Residue replacements in a nanobody against aminoglycoside 3'-phosphotransferase 2

The target was aminoglycoside 3'-phosphotransferase 2, with the sequence: MFMPPVFPAHWHVSQPVLIADTFSSLVWKVSLPDGTPAIVKGLKPIEDIADELRGADYLVWRNGRGAVRLLGRENNLMLLEYAGERMLSHIVAEHGDYQATEIAAELMAKLYAASEEPLPSALLPIRDRFAALFQRARDDQNAGCQTDYVHAAIIADQMMSNASELRGLHGDLHHENIMFSSRGWLVIDPVGLVGEVGFGAANMFYDPAANRKRS

The starting nanobody, numbered sequentially along its chain, was: EVQLVESGGRLVRTGGSLRLSCAASGFTVSSYFMGWFRQAPGKEREVVAAIKSNSDKTWHADSVKGRFTISRDNAKNTVYLQMNSLKPEDTAVYYCAAGRKGNYLEQAFRYWGQGTQVTVSS

A model of the two together, with the target as the first chain:
Amino acid sequence: MFMPPVFPAHWHVSQPVLIADTFSSLVWKVSLPDGTPAIVKGLKPIEDIADELRGADYLVWRNGRGAVRLLGRENNLMLLEYAGERMLSHIVAEHGDYQATEIAAELMAKLYAASEEPLPSALLPIRDRFAALFQRARDDQNAGCQTDYVHAAIIADQMMSNASELRGLHGDLHHENIMFSSRGWLVIDPVGLVGEVGFGAANMFYDPAANRKRS
Amino acid sequence: EVQLVESGGRLVRTGGSLRLSCAASGFTVSSYFMGWFRQAPGKEREVVAAIKSNSDKTWHADSVKGRFTISRDNAKNTVYLQMNSLKPEDTAVYYCAAGRKGNYLEQAFRYWGQGTQVTVSS
């Protein structure tokens, strides 16, 4: 059992309920003064929290456009918009893949539309995110081996070499990170990357849960 | 068919050591967030250790930190819990569990083993 942290008084949050305990964070559902639910994410004191910090910068940059809002940040705590309980994966289970795919496509078009707002400098280049893949592929090629790593690196490099403009990317988009809220479908839990749009979409369609349900 | 089968639970003396094994079939353990839970008589089931998917990063509950170690052998598709400096308070049924998200709460784990009994005597 975890005790809630001392929340900043100026947030005026109450009634905390622990809803997640992850490697990097504790996640509390709270009530705002008007009764509206919100999320407090408390980052753990560990070395590997970079995805959470870049994710916060991505949310600030999105400013609510297709994504939950970052409402406040103080110390190791983040106050986030609550996006409801209904995931896109529920739509797949209840209504099938076609409807869920249409919802995802519309949301991705909104997320990846060209923007005049400058990209946050803190976002991680997608090639850097996959540096270990490229290094393993290089090692295998140097040994004369044509492994799955070499094949995956070739595919990734082809996607990066196609002519396309760079975009801010969610970086962990899948059916469980797309939520139906009072203001429509929103993404949650970004990791904050920058790169080619094709990479942003590929994770969505290579997710085994999503792929299992396509017929 | 997904199965998790725990083994290695037995009676041990206080201060003793024990290694639990969790053999998985129907999925690759390296692709899942794997955890060990325990449930003592009359208590709620609690997570004691976890290992992140596609990573060697591990987490241990404060009550077992420094005494228990989770590990994974991808070649054998098996997860282990090495239990050292055992105390009577460690007496419980130990469960292996698998989930897709890195959420340690019991509700986040989809697949469960049947459990193995560990009893630590005075």
């Amino acid at each position: 059992m975890f005790m809630p942290p001392v929340f900043p008084a100026h947030w005026h949050v109450s009634q905390p309920v622990l809803i997640a305990d992850t490697f990097s964070s504790l996640v509390w559902k709270v009530s705002l003064p008007d009764g509206t639910p919100a999320i407090v994410k408390g980052l753990k004191p560990i070395e590997d929290i970079a995805d959470e910090l870049r994710g916060a910068d991505y949310l600030v940059w999105r400013n609510g456009r297709g994504a939950v809002r970052l409402l406040g940040r103080e110390n190791n705590l983040m106050l986030l918009e609550y996006a409801g309980e209904r995931m896109l994966s529920h739509i797949v289970a209840e209504h099938g893949d076609y409807q869920a795919t249409e919802i995802a496509a519309e949301l991705m078009a909104k997320l990846y539309a060209a923007s005049e707002e400058p990209l946050p400098s803190a976002l991680l280049p997608i090639r850097d995110r996959f540096a270990a893949l490229f290094q393993r592929a290089r090692d295998d090629q140097n040994a004369g081996c044509q492994t799955d790593y070499v094949h995956a690196a070739i595919i990734a490099d082809q996607m990066m070499s196609n002519a396309s403009e760079l975009r801010g990317l969610h970086g962990d988009l899948h059916h469980e990170n797309i939520m139906f809220s009072s203001r429509g479908w929103l993404v949650i839990d970004p990791v904050g990357l920058v790169g080619e749009v094709g990479f942003g979409a590929a994770n969505m369609f290579y997710d085994p849960a999503a792929n299992r349900k396509r017929s | 068919e997904v199965q998790l089968v725990e083994s290695g639970g037995r009676l041990v003396r206080t201060g003793g050591s024990l290694r639990l094994s969790c053999a998985a079939s129907g999925f690759t353990v390296s692709s899942y967030f794997m955890g060990w839970f325990r449930q003592a008589p009359g208590k709620e089931r609690e997570v004691v250790a976890a290992i992140k998917s596609n990573s060697d990063k591990t987490w241990h509950a404060d009550s077992v930190k420094g005494r228990f170690t989770i590990s994974r052998d991808n070649a054998k598709n098996t997860v282990y819990l090495q239990m050292n400096s055992l105390k009577p308070e460690d007496t419980a049924v130990y469960y292996c569990a698998a989930g897709r998200k890195g959420n340690y709460l019991e509700q986040a784990f989809r697949y469960w083993g049947q459990g193995t009994q560990v009893t630590v005597s005075s």

All structures and binding effects described here were predicted by computation, and none was measured in a laboratory.

1. The replacement Gly102→His, in the nanobody's CDR3 loop, was predicted to improve binding. Glycine had only grazed Asp21, Thr22 and Phe23 of the target, and histidine made similarly faint contact with Asp21 and Thr22. The contacts did not explain the gain, although replacing a flexible glycine may have steadied the loop. This candidate became the parent, the design on which further replacements were made.

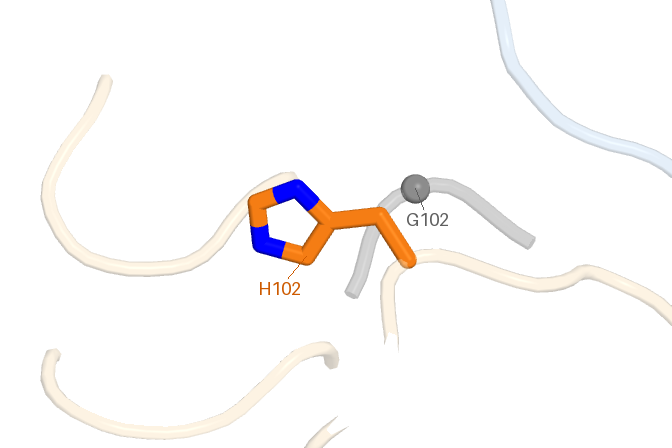
Close-up of Gly102→His, with the old residue gray and the new one orange; target residues, otherwise blue, are too distant to be drawn here. The close-ups each come from a single predicted structure, whose polar contacts are dashed; the description keeps to bonds found in a majority of the models.

2. With Ser31→Tyr in CDR1, the candidate ranked about level with the parent. Serine had made no lasting contact with the target, whereas tyrosine lay against target Pro208 and Arg212, and the nanobody settled in a different position. The added contact brought no net benefit, and Ser31 was retained.

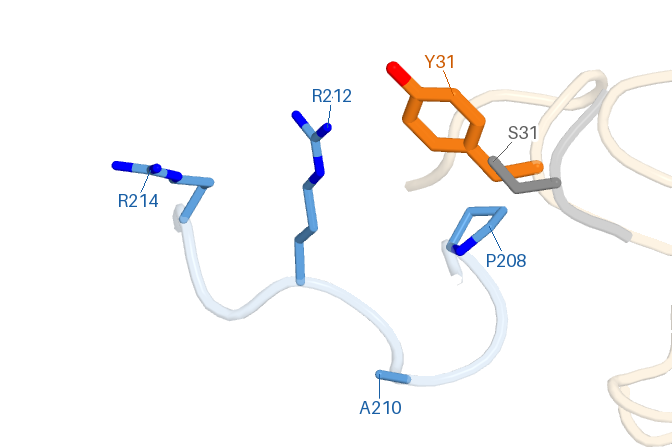
Ser31→Tyr, shown with target Pro208, Ala210, Arg212 and Arg214.

3. Tyr104→Arg, in CDR3, ranked better. Tyrosine had rested against target Asp21, Thr22 and Phe23, with a hydrogen bond to the Phe23 backbone and another joining its own backbone to that of Asp21. Arginine kept the latter bond, added a salt bridge to Asp21 and hydrogen-bonded to the Thr22 backbone. Pairing with the acidic side chain may have outweighed both the lost Phe23 contact and the nearby positive charge of target Lys44. Arg104 was carried forward.

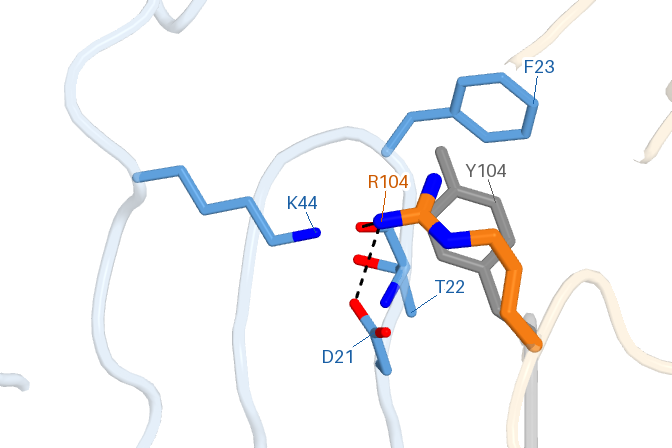
Tyr104→Arg, shown with target Asp21, Thr22, Phe23 and Lys44.

4. Asn54→Gly, in CDR2, left predicted binding essentially unchanged. Neither residue engaged the target consistently, so removing the amide side chain presumably sacrificed little. The parent kept Asn54.

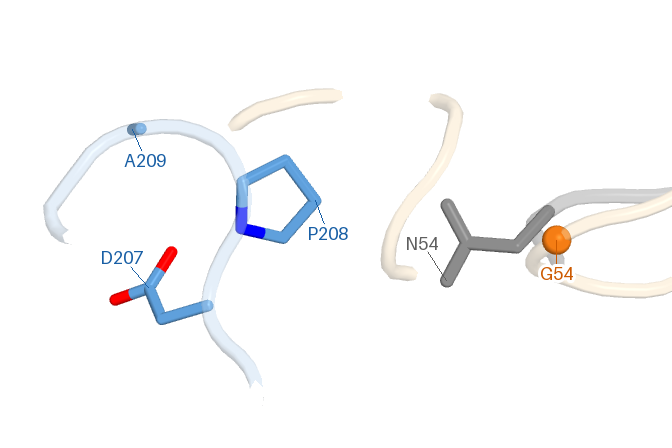
Asn54→Gly, shown with target Asp207, Pro208 and Ala209.

5. A candidate combining Thr58→Val in CDR2 with Arg100→Tyr and Asn103→Phe in CDR3 ranked far worse. In the parent, Thr58 and Arg100 had only brushed target Phe23 and Glu176, respectively. Asn103 had been more closely engaged, lying against target Ala20 and hydrogen-bonding to the backbone of Ile19 and Asp21. The candidate could not be placed reliably on the target. Phenylalanine cannot form those side-chain hydrogen bonds, which offered a plausible cause, but this comparison did not separate the three replacements. None was kept.

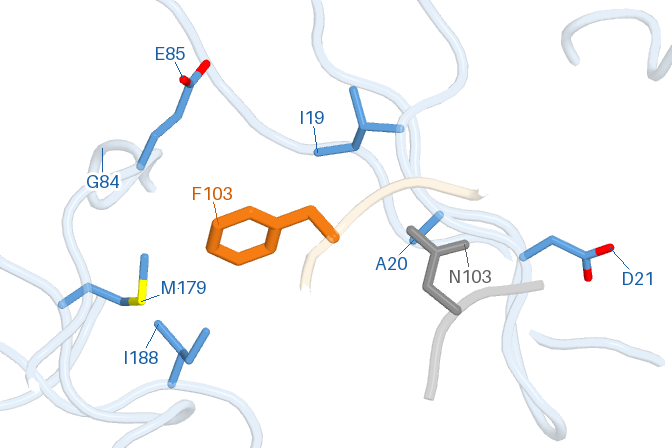
Asn103→Phe, with the candidate laid onto the parent's pose, among target residues including Ile19, Ala20, Asp21, Met179 and Ile188.

6. Asn54→Arg and Trp59→Phe in CDR2, together with Arg104→Leu in CDR3, were predicted to improve binding. The nanobody moved on the target. Leu104 gave up the salt bridge to target Asp21 but preserved the backbone hydrogen bond, reached target Phe23 and no longer put a positive charge beside target Lys44. Phe59 met Phe23 as tryptophan had, while Arg54 came near the like-charged target Arg214. A nonpolar residue at 104 may have suited the neighboring aromatic ring, although the gain belonged to the combination. All three replacements entered the parent.

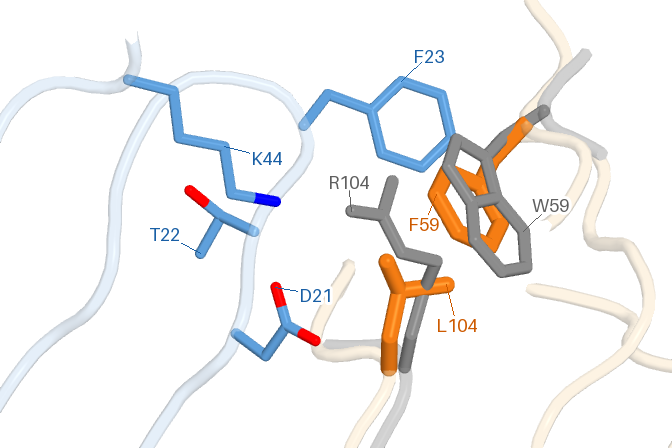
Arg104→Leu and Trp59→Phe, shown with target Asp21, Thr22, Phe23 and Lys44.

7. Ser31→Asp in CDR1, Ala50→Gly in CDR2 and Gln107→Leu in CDR3 were together predicted to impair binding severely. Where serine had skimmed target Asn211 and Lys213, Asp31 formed a salt bridge with target Arg212, and nanobody Lys101 gained a hydrogen bond to the backbone of target Glu176. Position 50 remained in slight contact with target Phe23, and position 107 remained disengaged. These contacts did not account for the loss, and a new salt bridge was evidently no guarantee of a better design. The parent stood.

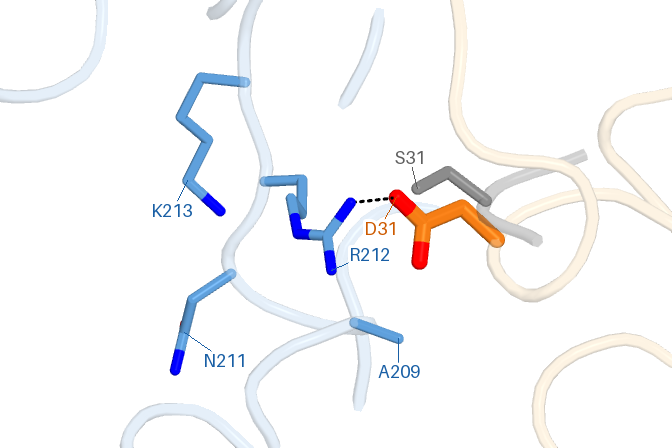
Ser31→Asp, shown with target Ala209, Asn211, Arg212 and Lys213.

8. The candidate bearing Asp56→Phe and Phe59→Trp in CDR2 and His102→Asn in CDR3 ranked better. Little changed at the replaced positions: Phe56 just reached target Asn211, the restored Trp59 stayed against target Phe23, and Asn102 grazed target Thr22. The nanobody repositioned, however, bringing its Ala50 against Phe23 and its Arg54 against target His174, with which it formed a hydrogen bond. The benefit may have come from these indirect changes, and no single replacement could be credited. This candidate became the parent.

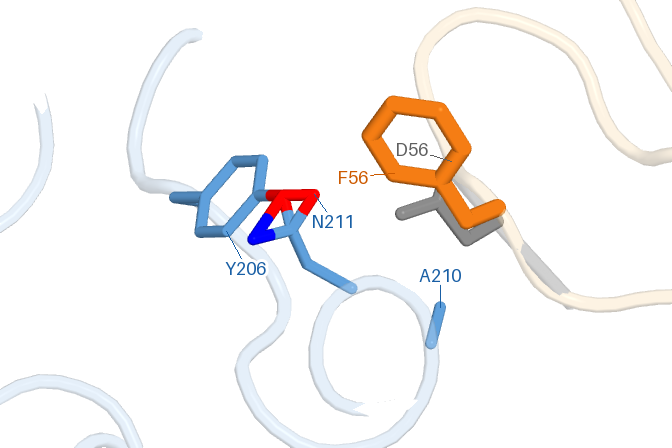
Asp56→Phe, with the previous parent laid onto the new pose, beside target Tyr206, Ala210 and Asn211.

9. Phe56→Val made no appreciable difference to the ranking. The smaller side chain lost the marginal contact with target Asn211, and the binding position altered. Nanobody Lys57 lost a salt bridge to target Asp51 but also moved away from the positive charge of target Arg129, so an attraction and a repulsion may have disappeared together. Phe56 remained in the parent.

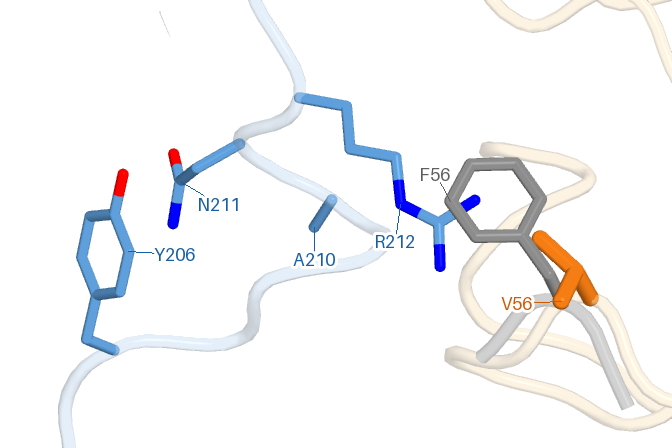
Phe56→Val, shown with target Tyr206, Ala210, Asn211 and Arg212.

10. Combining Phe33→Leu in CDR1 with Arg54→Gly and Phe56→Asp in CDR2 was predicted to impair binding. Leu33 still lay against target Phe23, but Gly54 lost arginine's packing and hydrogen bond with target His174 and its salt bridge to target Glu176. Asp56 found no stable partner, and in the altered pose nanobody Lys57 parted from target Asp51 and Arg129. Unlike in candidate 4, glycine here displaced a well-connected side chain, a likely though unisolated cause of the decline. The candidate was set aside.

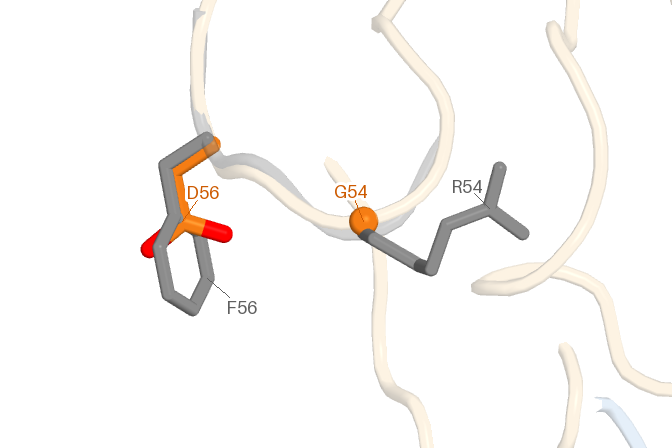
Arg54→Gly and Phe56→Asp, with the parent laid onto the new pose and no target residue near enough to be drawn.

11. Asn102→Leu, in CDR3, ranked much like the parent. Leucine packed against target Thr22 and Phe23, where asparagine had only brushed Thr22. As the nanobody adjusted, its Lys52 traded contact with Phe23 for a salt bridge to target Asp172, while its Lys57 reached Phe23 and left the vicinity of target Arg129. The rearrangement yielded no overall advantage, so Asn102 stayed.

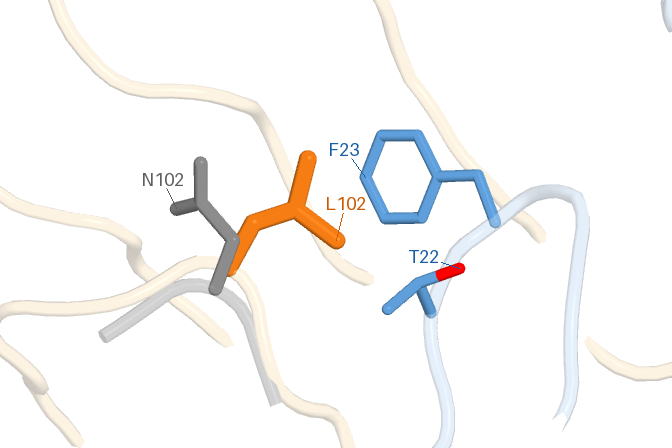
Asn102→Leu, shown with target Thr22 and Phe23.

12. Thr58→Ile in CDR2, with Asn103→Glu and Leu104→Tyr in CDR3, ranked far worse. No dependable bound arrangement emerged, whereas the parent had held the target's Ile19 to Asp21 strand through hydrogen bonds from positions 103 and 104. Tyr104 had been compatible with that strand in the starting design, which cast more suspicion on Glu103. Glutamate is longer than asparagine and would bring a negative charge near target Asp21, although its effect was not tested alone. The parent was unchanged.

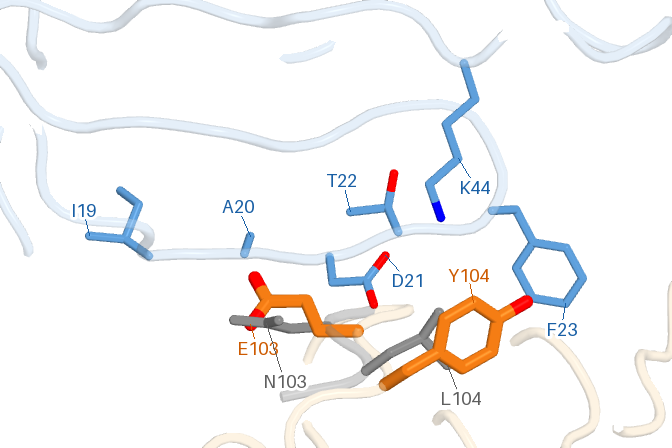
Leu104→Tyr and Asn103→Glu, shown with target Ile19 through Phe23 and Lys44.

13. Phe33→Leu in CDR1, with Ile51→His and Phe56→Asp in CDR2, had little net effect on predicted binding. Leu33 maintained packing with target Phe23, His51 touched it as lightly as isoleucine had, and Asp56 made no persistent contact. The nanobody moved, losing the contact between its Ala50 and Phe23 and the salt bridge from its Lys57 to target Asp51. Its Arg54 lost the hydrogen bond to target His174 but gained a salt bridge to target Asp207. Because candidate 10 had also carried Leu33 and Asp56, this result strengthened the inference that Arg54 mattered. The replacements were not adopted.

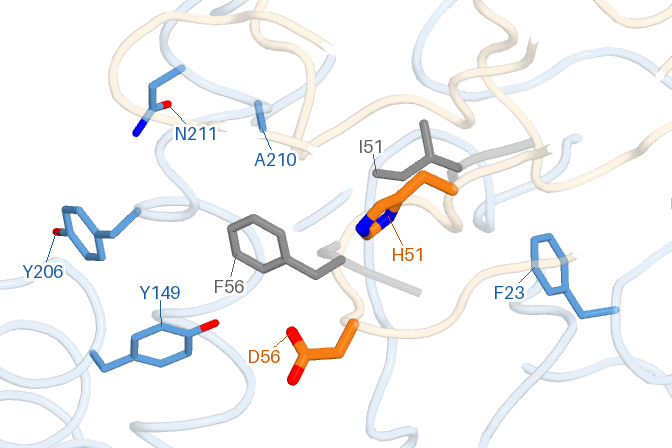
Phe56→Asp and Ile51→His, shown with target Phe23, Tyr149, Tyr206, Ala210 and Asn211.

14. With Asn102→Gln, the ranking was about the same. The longer amide lay against target Thr22 and Phe23 and hydrogen-bonded to the Phe23 backbone, while nanobody Lys101 gained packing against target Glu176. As with leucine, closer contact from position 102 did not translate into better predicted binding, and the parent kept asparagine.

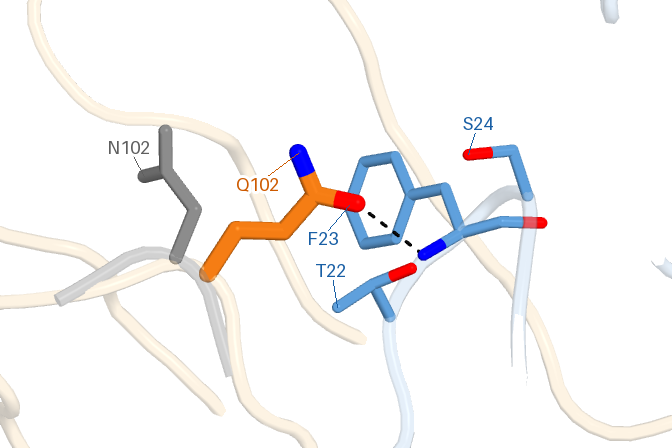
Asn102→Gln, shown with target Thr22, Phe23 and Ser24.

15. On its own, Phe56→Asp was predicted to be roughly neutral for binding. The light contact with target Asn211 disappeared and the nanobody changed position. Since this reversed one replacement from candidate 8 without evident cost, the aromatic ring appeared unnecessary for that candidate's gain. The parent remained as it was.

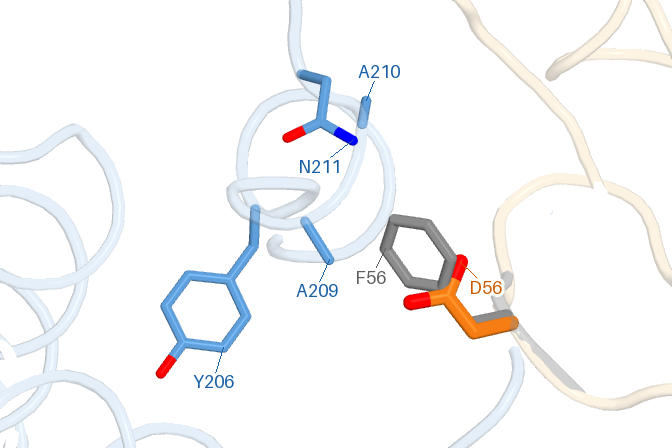
Phe56→Asp, shown with target Tyr206, Ala209, Ala210 and Asn211.

16. Arg100→Lys, in CDR3, ranked alongside the parent. Arginine had made glancing contact with target Glu176, and lysine did the same with target Met87 and Glu176. Exchanging one positive side chain for another at the margin of the interface probably changed little. Arg100 was retained.

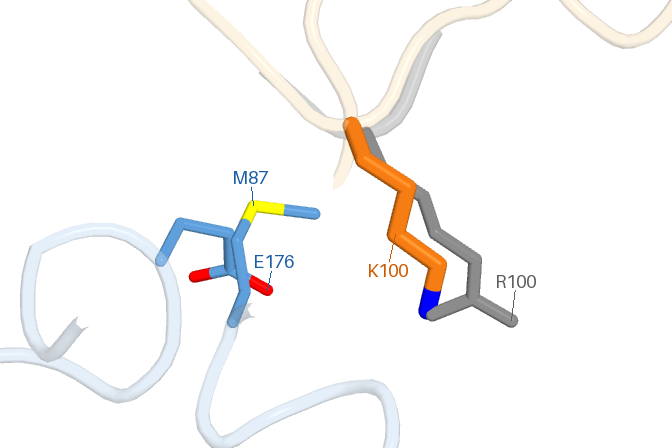
Arg100→Lys, shown with target Met87 and Glu176.

17. The single replacement Asn103→Leu, in CDR3, was predicted to impair binding greatly. The candidate had no well-defined placement on the target. Leucine is close to asparagine in size but lacks the amide that had hydrogen-bonded to the backbone of target Ile19 and Asp21, so the loss pointed to polar bonding more than to bulk. A change at 103 alone was thus enough for a large decline, consistent with candidates 5 and 12. Asn103 was kept.

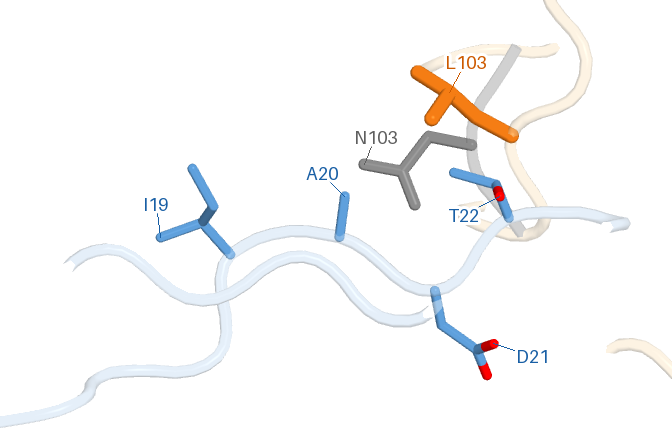
Asn103→Leu, shown with target Ile19, Ala20, Asp21 and Thr22.

18. Phe56→Gly left the ranking essentially where it was. The slight contact with target Asn211 was lost, and nanobody Lys57 left target Asp51 and Arg129 to lie against target Phe23. With valine, aspartate and glycine all tolerated, the side chain at 56 seemed to contribute little. The replacement was not carried forward.

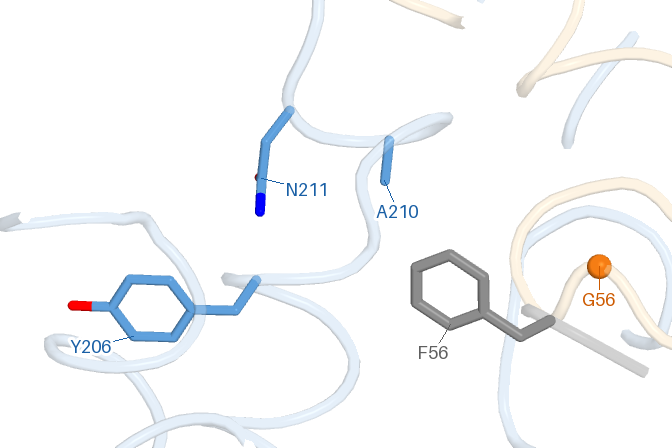
Phe56→Gly, shown with target Tyr206, Ala210 and Asn211.

The best design overall was candidate 8, which ranked far better than the start and had a confidently predicted interface. Its net replacements were Asn54→Arg, Asp56→Phe, Gly102→Asn and Tyr104→Leu.

Its sequence was: EVQLVESGGRLVRTGGSLRLSCAASGFTVSSYFMGWFRQAPGKEREVVAAIKSRSFKTWHADSVKGRFTISRDNAKNTVYLQMNSLKPEDTAVYYCAAGRKNNLLEQAFRYWGQGTQVTVSS

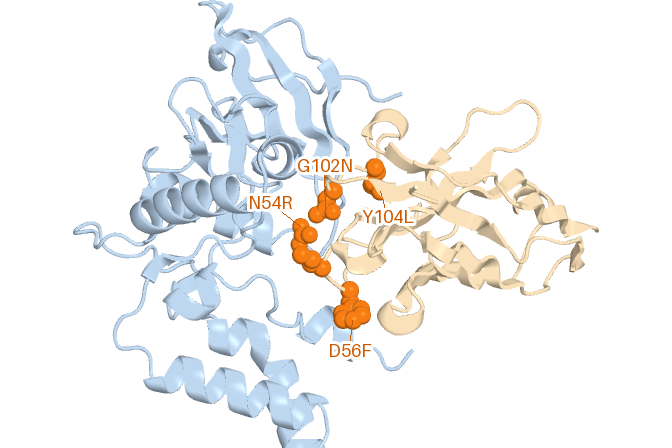
The whole final complex, with the target pale blue, the nanobody pale orange and the side chains that differ from the start shown as orange spheres.

Against this target, the predictions favored a CDR3 fastened along the strand from Leu18 to Asp21. Nanobody Asn103 supplied a short amide that bonded to the strand's backbone, and every candidate that replaced it ranked far worse. Nanobody position 104 added a backbone hydrogen bond to target Asp21, which tyrosine, arginine and leucine could all provide, with leucine present in the best combination. Nanobody Leu105 laid a nonpolar side chain along the same strand, although it was never varied.

The predictions also favored enclosing target Phe23 with nanobody Phe33, Ala50, Lys52, Trp59 and Leu104. Hydrophobic surface appeared to suit this patch, since leucine at 33 and phenylalanine at 59 also maintained the contact. At nanobody position 54, a long, positive arginine able to reach target His174 and Glu176 appeared useful, on the evidence of combined replacements only.

Nanobody position 56 accepted varied side chains, 102 accepted leucine or glutamine in place of asparagine, and 100 accepted lysine, all without gain. The salt bridge from nanobody Lys57 to target Asp51 appeared dispensable. The predictions argued against a nonpolar residue at 103, and probably an acidic one, against stripping away the Arg54 side chain, and against combining Asp31, Gly50 and Leu107. They favored preserving the hydrogen bonds to the target strand over adding contacts at the edge of the site.